# A nanobody against a helical face of a Kaistia protein

The target was a PH domain-containing protein from Kaistia, and the sequence used may represent just one domain.

Target sequence: MDVLELLGALHNALQAGASVDDTESWMQAFGAIRREIEADPKSDKYDIETLDVLAGKLATLIAELEAGRPEPDFKPARTWVAALGAAVHRRRS

Starting nanobody (VHH): DVQLQESGGGLVQAGGSLRLSCAASGSISKALFMGWWRQAPGKEREFVARIDVNGGTKLADSVKGRFTISIDSAENTLALQMNRLKPEDTAVYYCFANKDDEYWGQGTQVTVSS

Predicted structure:
């Protein structure tokens, strides 16, 4: 699956109504995104640093869901997925 | 590409302690999760403990208060301190990491005798 398709799917999945049952698929998608970006010779330091920040935001969201928080905050992870998608899209256009 | 190798397993009497270590070859820097699962004979593999990229930890209810997970990124190792061991903790313990793929160790046997 193309990395932009993976990012779009992850962005759409990270929204209110998602549950702890969805988190395994998020972890798999993130791993695939990381693998594709790290293998791409066009990726730069910004892309790698953005992956690292996104990993942190995703870990926080997963912890909130596992703790049963009534209103998990999806915004930080969604924001950084979108930022990464924009960076990848810009290099291709 | 990451390879994981567990060590520190063995035979211990109930109430005793063991410290498991997991040495990684290859970079585990910024892995989303690292942790431990275990499998007793005839049972499915079950979650024990994990640590995330932010240093947050989660432990299975059955081991809370008895087990502690830690990571030494300078030594590229993950540890599981197991205190007040019970016979039901007997299992093969597997190290795991989630980064660009899922990586698993070969397992180390922990046997707790009464």
């Amino acid at each position: 699956m193309d990395v932009l398709e993976l990012l779009g799917a992850l962005h759409n999945a990270l929204q209110a109504g998602a549950s702890v049952d969805d988190t395994e698929s998020w972890m798999q998608a993130f791993g695939a995104i990381r693998r594709e970006i790290e293998a791409d010779p066009k990726s730069d330091k910004y892309d790698i640093e953005t992956l690292d920040v996104l990993a942190g935001k995703l870990a926080t969201l997963i912890a909130e869901l596992e703790a049963g928080r009534p209103e998990p905050d999806f915004k930080p992870a969604r924001t950084w997925v979108a930022a990464l998608g924009a960076a990848v899209h810009r290099r291709r256009s | 590409d990451v390879q994981l190798q567990e060590s520190g397993g063995g035979l211990v009497q109930a109430g005793g302690s063991l410290r498991l270590s997991c040495a990684a070859s290859g970079s585990i820097s910024k892995a989303l999760f690292m942790g431990w699962w275990r499998q007793a004979p005839g049972k499915e593999r079950e979650f024990v403990a994990r640590i995330d990229v932010n240093g947050g930890t989660k432990l299975a209810d059955s081991v809370k208060g008895r087990f502690t997970i830690s990571i030494d990124s300078a030594e590229n190792t993950l540890a599981l301190q197991m205190n007040r061991l019970k016979p039901e903790d007997t299992a093969v313990y597997y190290c795991f990491a989630n980064k660009d793929d899922e990586y698993w160790g070969q397992g180390t046997q922990v046997t707790v005798s009464s």

Numbering runs sequentially along each chain, without an antibody scheme. The site lay on the target's helices, where a nonpolar patch of M27, A55 and A59 was bordered by basic R34 and R35 and acidic E24, E38, D52 and E66. All structures and outcomes here are model predictions, untested by experiment. A script chose the changes, always in the binder, and each step was built on and compared with the best design so far.

Step 1. F33I with N98V gave a predicted loss. In CDR1, F33 had packed against target M27 and I62, whereas isoleucine reached only M27. CDR3 position 98 just grazed M27 before and after. The shorter reach at 33 may have been responsible, and the starting design was kept.

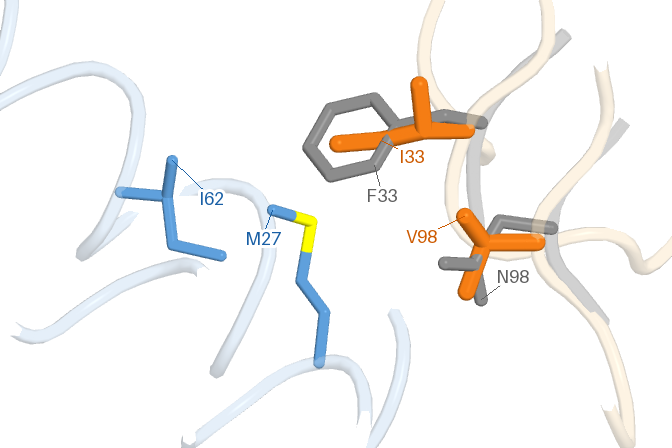
F33I and N98V with target M27 and I62, with old side chains gray, new ones orange and target residues blue. The close-ups each come from a single predicted structure, whose polar contacts are dashed; the description keeps to bonds found in a majority of the models.

Step 2. D52V and N98S brought a large predicted loss. The binder's D52, in CDR2, had rested on target A59, while N98 had hardly met the target. The variant could not be placed confidently, and those modest contacts did not explain why.

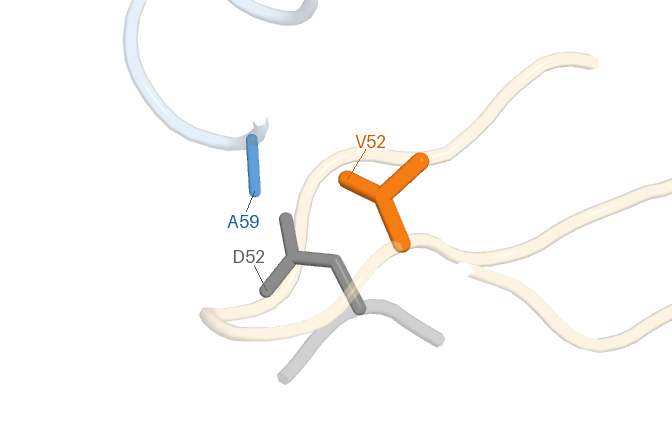
Binder D52V with target A59.

Step 3. A large loss was predicted for K30S with R50A, and no reliable pose emerged. In CDR1, K30 had packed on target D52 and made a backbone hydrogen bond to R34. In CDR2, R50 had formed a salt bridge with target E66. Removing two long, positive side chains beside acidic residues plausibly cost the binder its anchors.

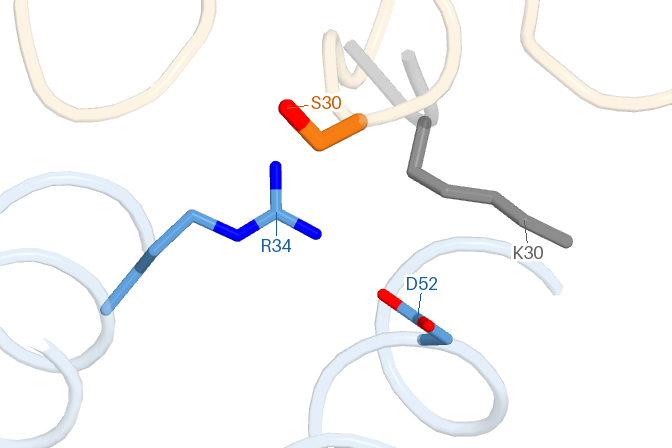
K30S, laid onto the earlier design's pose, with target R34 and D52.

Step 4. L32M with D52Q also produced a large predicted loss. L32 in CDR1 had covered target M27, A55 and A59, but methionine lay against F30, L58 and A59. Glutamine still touched target A59, and binder F33 now did too, while binder N54 stopped packing on target G56. The rearrangement suggested a poorer fit across the nonpolar patch.

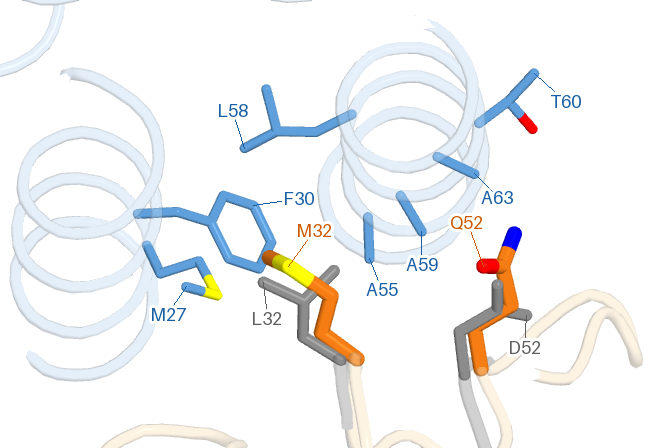
L32M and D52Q with target M27, F30, A55, L58 and A59.

Step 5. Together, A31I, F33M, R50A and V53I led to a large predicted loss, with no dependable pose. Binder A31 had brushed target R34, F33 had packed on M27 and I62, and V53 on A55. Alanine at 50 again ruled out the salt bridge to target E66, a possible cause, though the changes could not be separated.

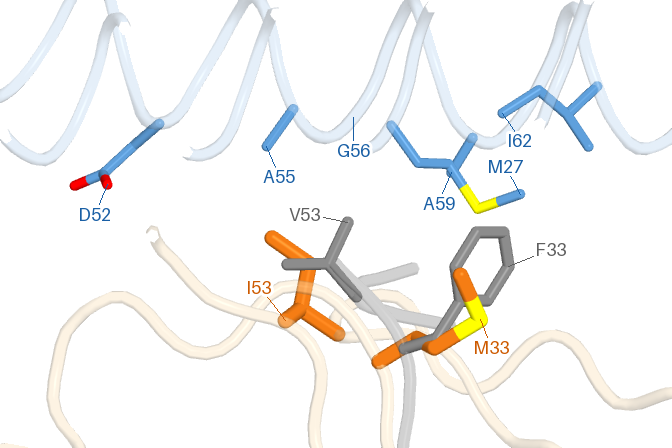
F33M and V53I, laid onto the earlier design's pose, with target M27, A55 and I62.

Step 6. For V53T with K99E, the predicted loss was large. V53 had offered target A55 a nonpolar surface, and K99 in CDR3 had lain against target R34 despite their shared positive charge. Glutamate might seem the better partner for arginine, yet the variant had no convincing pose. The added polarity at 53 or the nearby acidic target E38 may have interfered.

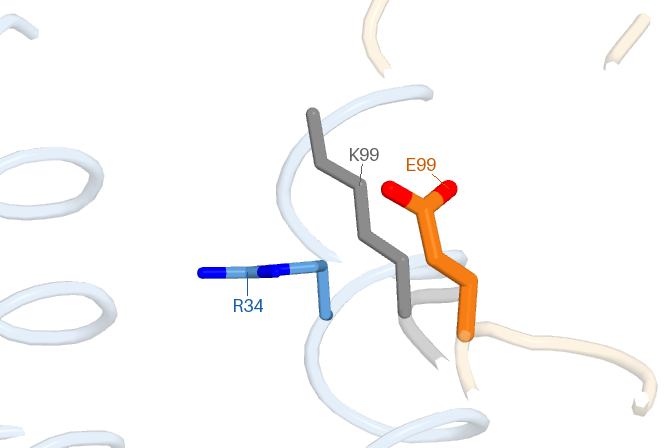
K99E, laid onto the earlier design's pose, with target R34.

Step 7. N54T and K58N, both in CDR2, caused a large predicted loss. N54 had hydrogen-bonded to target T60 and the backbone of G56, whereas threonine kept only the packing on G56. K58 had formed a salt bridge with target E66, which the shorter, neutral asparagine scarcely reached. Losing these polar links together probably loosened the loop's hold.

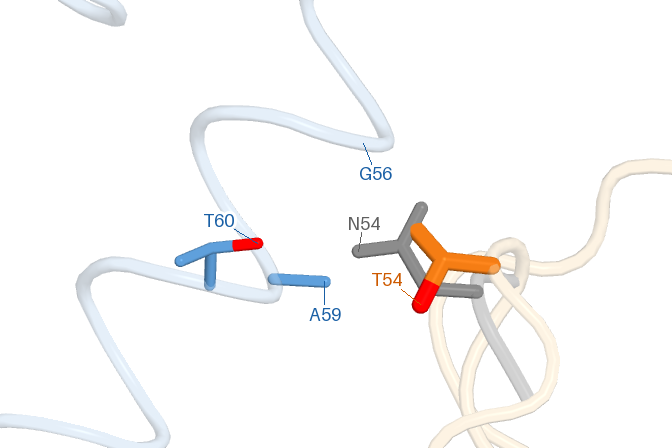
N54T with target G56, A59 and T60.

Step 8. F33M with D100T yielded a predicted gain. Methionine preserved the packing on target M27 and I62. Threonine, in CDR3, kept the aspartate's packing on target R34 and R35 and its backbone hydrogen bond to R35, without placing a negative charge near E38. Binder D101 also gained a salt bridge with target R35. Relief of repulsion was a likely contributor, and both changes were carried forward.

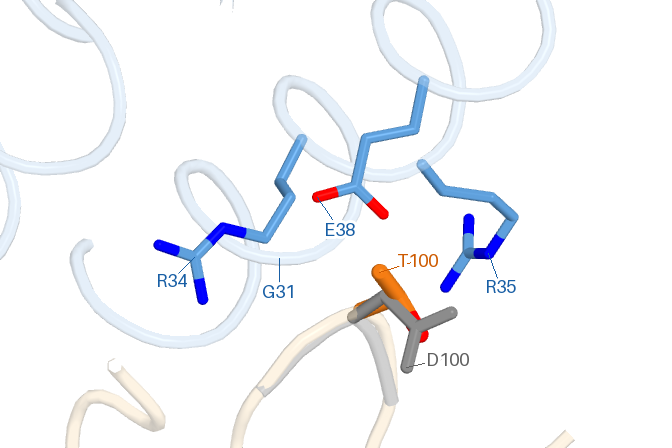
D100T with target G31, R34, R35 and E38.

Step 9. Combining K30R, A31G, D101N and E102D gave a large predicted loss. Arginine sat near the like charge of target R34 without the lysine's backbone bond or packing on target D52. N101 traded the salt bridge with target R35 for packing on Q28 and G31 and a hydrogen bond to the Q28 backbone. Binder G31 and D102 made no lasting contact, and T100 stopped packing on target R34. Although like-charge approaches at 99 and 102 disappeared, the weaker hold on the target's arginines seemed to matter more.

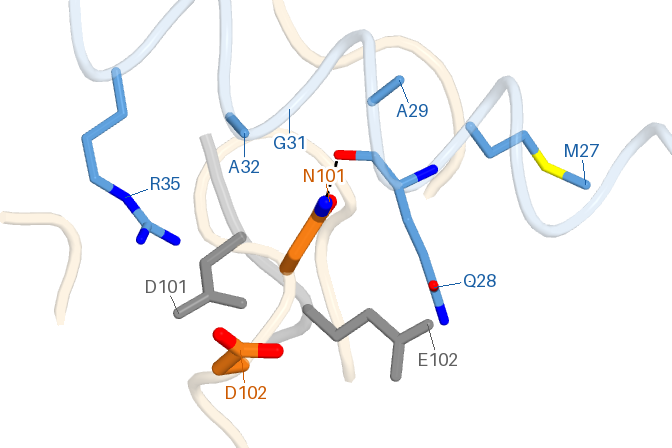
D101N and E102D with target Q28, G31 and R35.

Step 10. K30L with L32F resulted in a large predicted loss. Phenylalanine added target F30 and I62 to the leucine's contacts with M27, A55, L58 and A59. L30 kept the backbone bond to target R34 but no longer packed on target D52, and binder T100 lost its backbone bond to R35. Wider nonpolar contact apparently could not make up for these losses, which included a positive charge beside an acid.

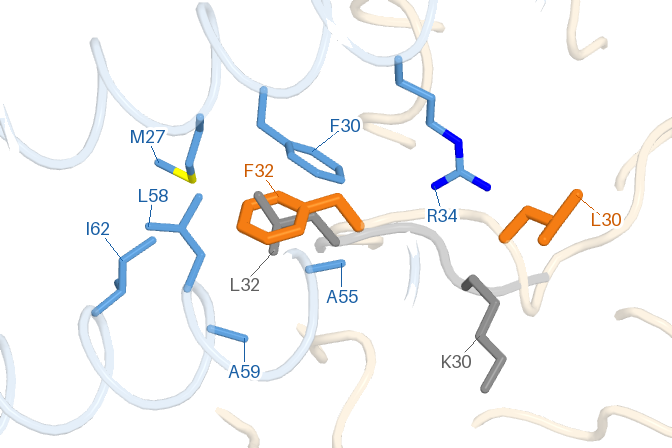
L32F and K30L with target M27, F30, R34, L58 and I62.

Step 11. A predicted gain followed K99Y with E102K, both in CDR3. Tyrosine removed the positive charge beside target R34, packed on R34 and E38, and hydrogen-bonded to E38. Lysine turned an acid-to-acid approach with target E24 into a salt bridge. Binder K30 also formed a salt bridge with target D52. Both changes appeared to improve the charge match, and the pair entered the best design so far.

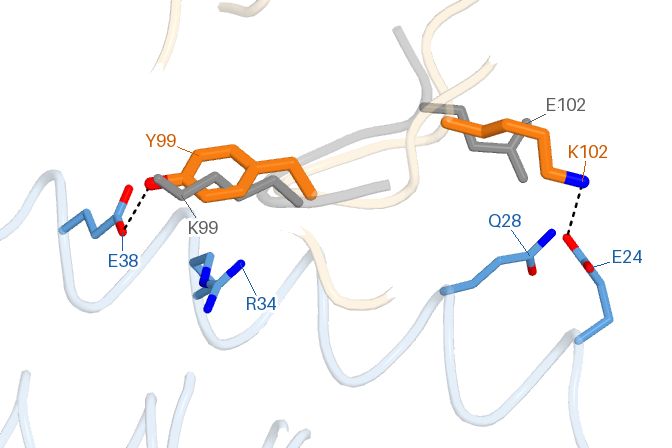
K99Y and E102K with target E24, R34 and E38.

Step 12. K30R, A31M, K58R and N98F together made a predicted gain, and all were retained. R30 kept the backbone bond to target R34 and, despite nearing its positive charge, bridged both target E38 and D52, where lysine had bridged only D52. F98 packed on target M27, Q28 and G31, a surface asparagine had barely used. M31 made no steady contact, and position 58 only skimmed target E66 before and after.

Nearby, Y99 gained a backbone bond to target R34, T100 exchanged its backbone bond to R35 for a side-chain one, and V53 eased off A55. The changes at 30 and 98 were the likeliest contributors, though K30R had also been part of the loss in step 9, so its value may have depended on its neighbors.

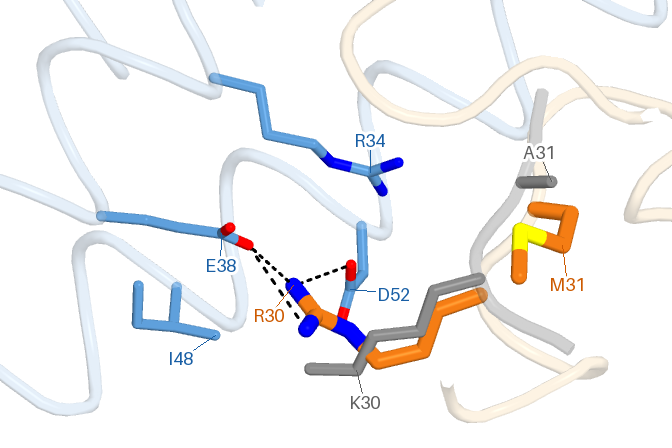
K30R and A31M with target R34, E38, I48 and D52.

Step 13. L32Y with V53L gave a large predicted loss and no trustworthy pose. L32 had sat on target M27, A55 and A59, while V53 had lightly touched A55, G56 and A59. Two larger side chains may have crowded this patch, which also offered little to a tyrosine hydroxyl.

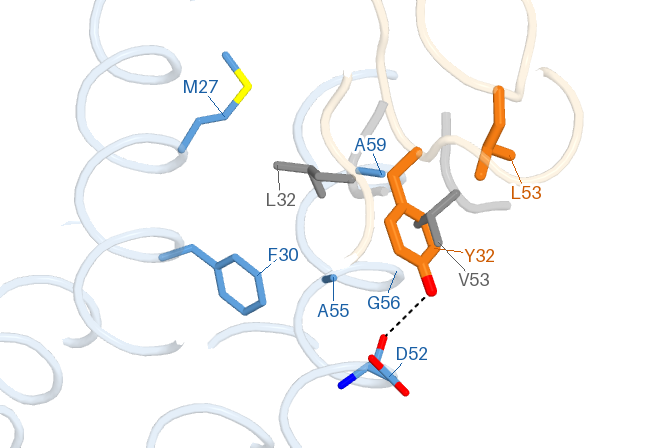
L32Y and V53L with target M27, A55, G56 and A59.

Step 14. L32F with D101G left the prediction essentially unchanged, and neither was adopted. The ring extended the leucine's packing to target F30, L58 and I62, while Y99 lost its backbone bond to R34. Position 101 only grazed target R35 in either form. Phenylalanine was thus tolerated here, hinting that K30L or the different background lay behind the loss in step 10.

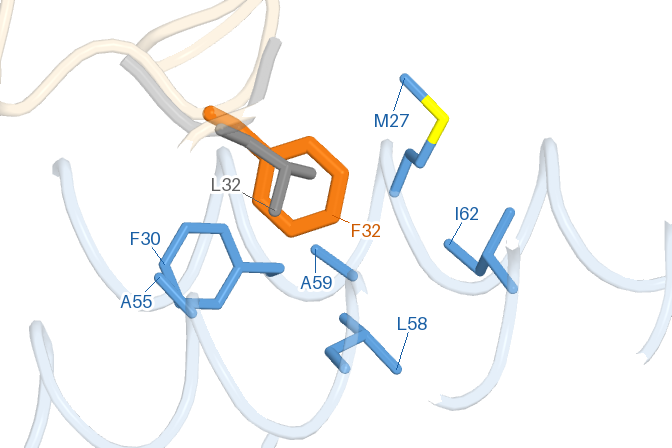
L32F with target M27, F30, A55, L58, A59 and I62.

Step 15. The prediction for D52T with N54D was a loss. Threonine still packed on target A59. D54 touched A59 and kept the hydrogen bond to target T60, but lost the packing and backbone bond at G56. V53 returned to target A55, and T100 reverted to a backbone bond with R35. Aspartate cannot donate a hydrogen bond to a backbone carbonyl as asparagine can, which may explain the result.

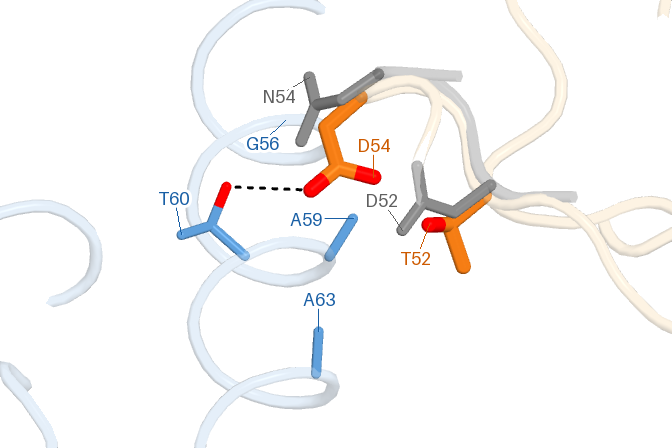
N54D and D52T with target G56, A59 and T60.

Step 16. R50A with F98A incurred a large predicted loss, leaving the pose uncertain. Alanine could replace neither the salt bridge from R50 to target E66 nor the ring lying across target M27, Q28 and G31. Earlier designs had docked without a ring at 98, so the missing charge was the stronger suspect.

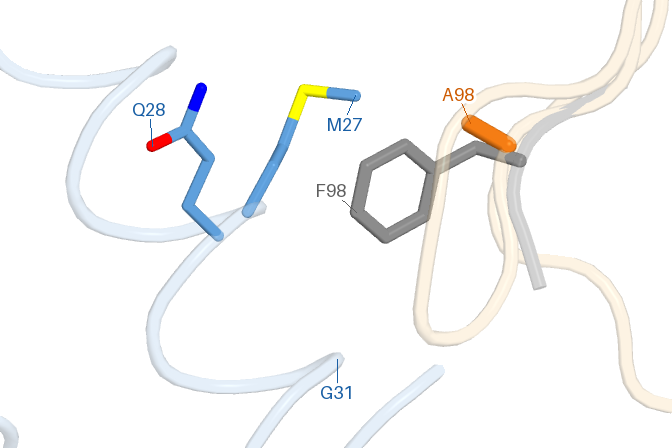
F98A, laid onto the earlier design's pose, with target M27, Q28 and G31.

Step 17. R30K and L32W came out as a large predicted loss. Lysine hardly reached target R34 and lacked the arginine's salt bridges to target E38 and D52. Tryptophan kept target M27 and A55, added F30, L58 and a hydrogen bond to the A55 backbone, but left A59. F98 lifted off target G31, and T100 reverted to a backbone bond with R35. New contacts from R58 to target E66 and D101 to R35 did not compensate. Since lysine had served at 30 before, the bulky indole may have displaced the loop.

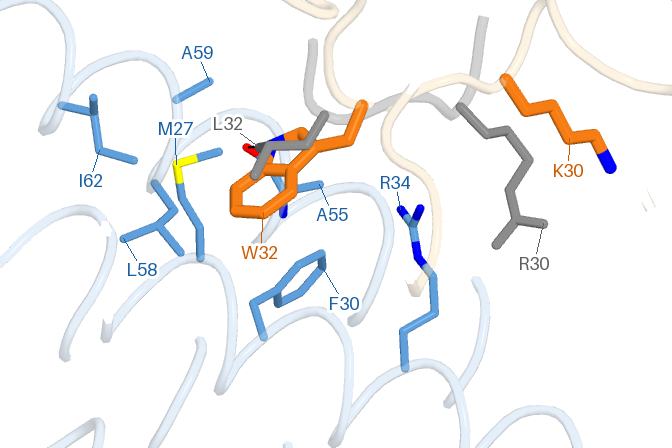
L32W and R30K with target M27, F30, R34, A55, L58 and A59.

Step 18. R50K with F98L made no appreciable predicted difference, so the best design so far stood. Lysine maintained the salt bridge to target E66, suggesting that charge mattered more than the particular side chain. Leucine packed only on target M27, which M33 left, and Y99 lost its backbone bond to R34. T100 again reverted to a backbone bond with target R35. Packing by V53 on target A55 and R58 on E66 may have offset the losses.

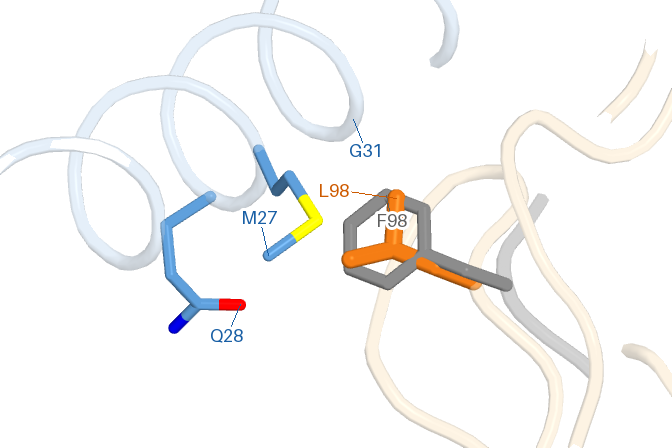
F98L with target M27, Q28 and G31.

Step 19. R30Y with R50Q ended in a large predicted loss, without a credible pose. R30 had formed salt bridges with target E38 and D52, and R50 with E66. Neutral replacements could supply none of these, which probably left the binder poorly anchored.

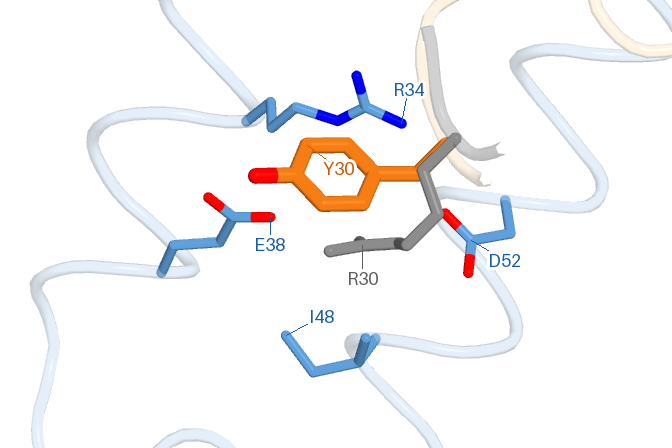
R30Y, laid onto the earlier design's pose, with target R34, E38, I48 and D52.

The best design overall came from step 12 and carried K30R, A31M, F33M, K58R, N98F, K99Y, D100T and E102K. It showed a large predicted gain over the start, with a confidently modelled interface.

Final sequence: DVQLQESGGGLVQAGGSLRLSCAASGSISRMLMMGWWRQAPGKEREFVARIDVNGGTRLADSVKGRFTISIDSAENTLALQMNRLKPEDTAVYYCFAFYTDKYWGQGTQVTVSS

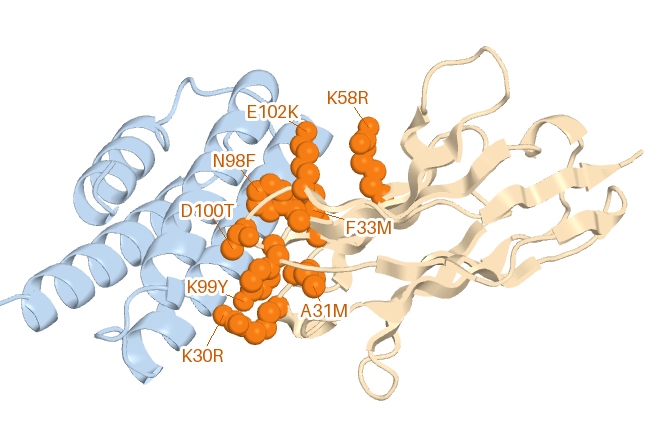
The whole final complex, with the target pale blue, the binder pale orange and side chains differing from the start as orange spheres.

Because changes always came in groups, the role of each position remained an inference. The predictions favored positive side chains facing the target's acids: arginine at binder position 30 for E38 and D52, arginine or lysine at 50 for E66, and lysine at 102 for E24. Along target R34, R35 and E38, where opposite charges lay close together, they favored neutral hydrogen-bonding residues, Y99 and T100.

On the nonpolar patch, the predictions favored leucine at binder position 32, with phenylalanine tolerated in one setting, methionine at 33, and phenylalanine or leucine at 98 against target M27. Binder N54 suited target G56 and T60, and binder D52 against target A59 was never improved upon. The predictions argued against removing the positive charge at 30 or 50, placing tyrosine or tryptophan at 32, and giving up the hydrogen bond from N54 to the target backbone.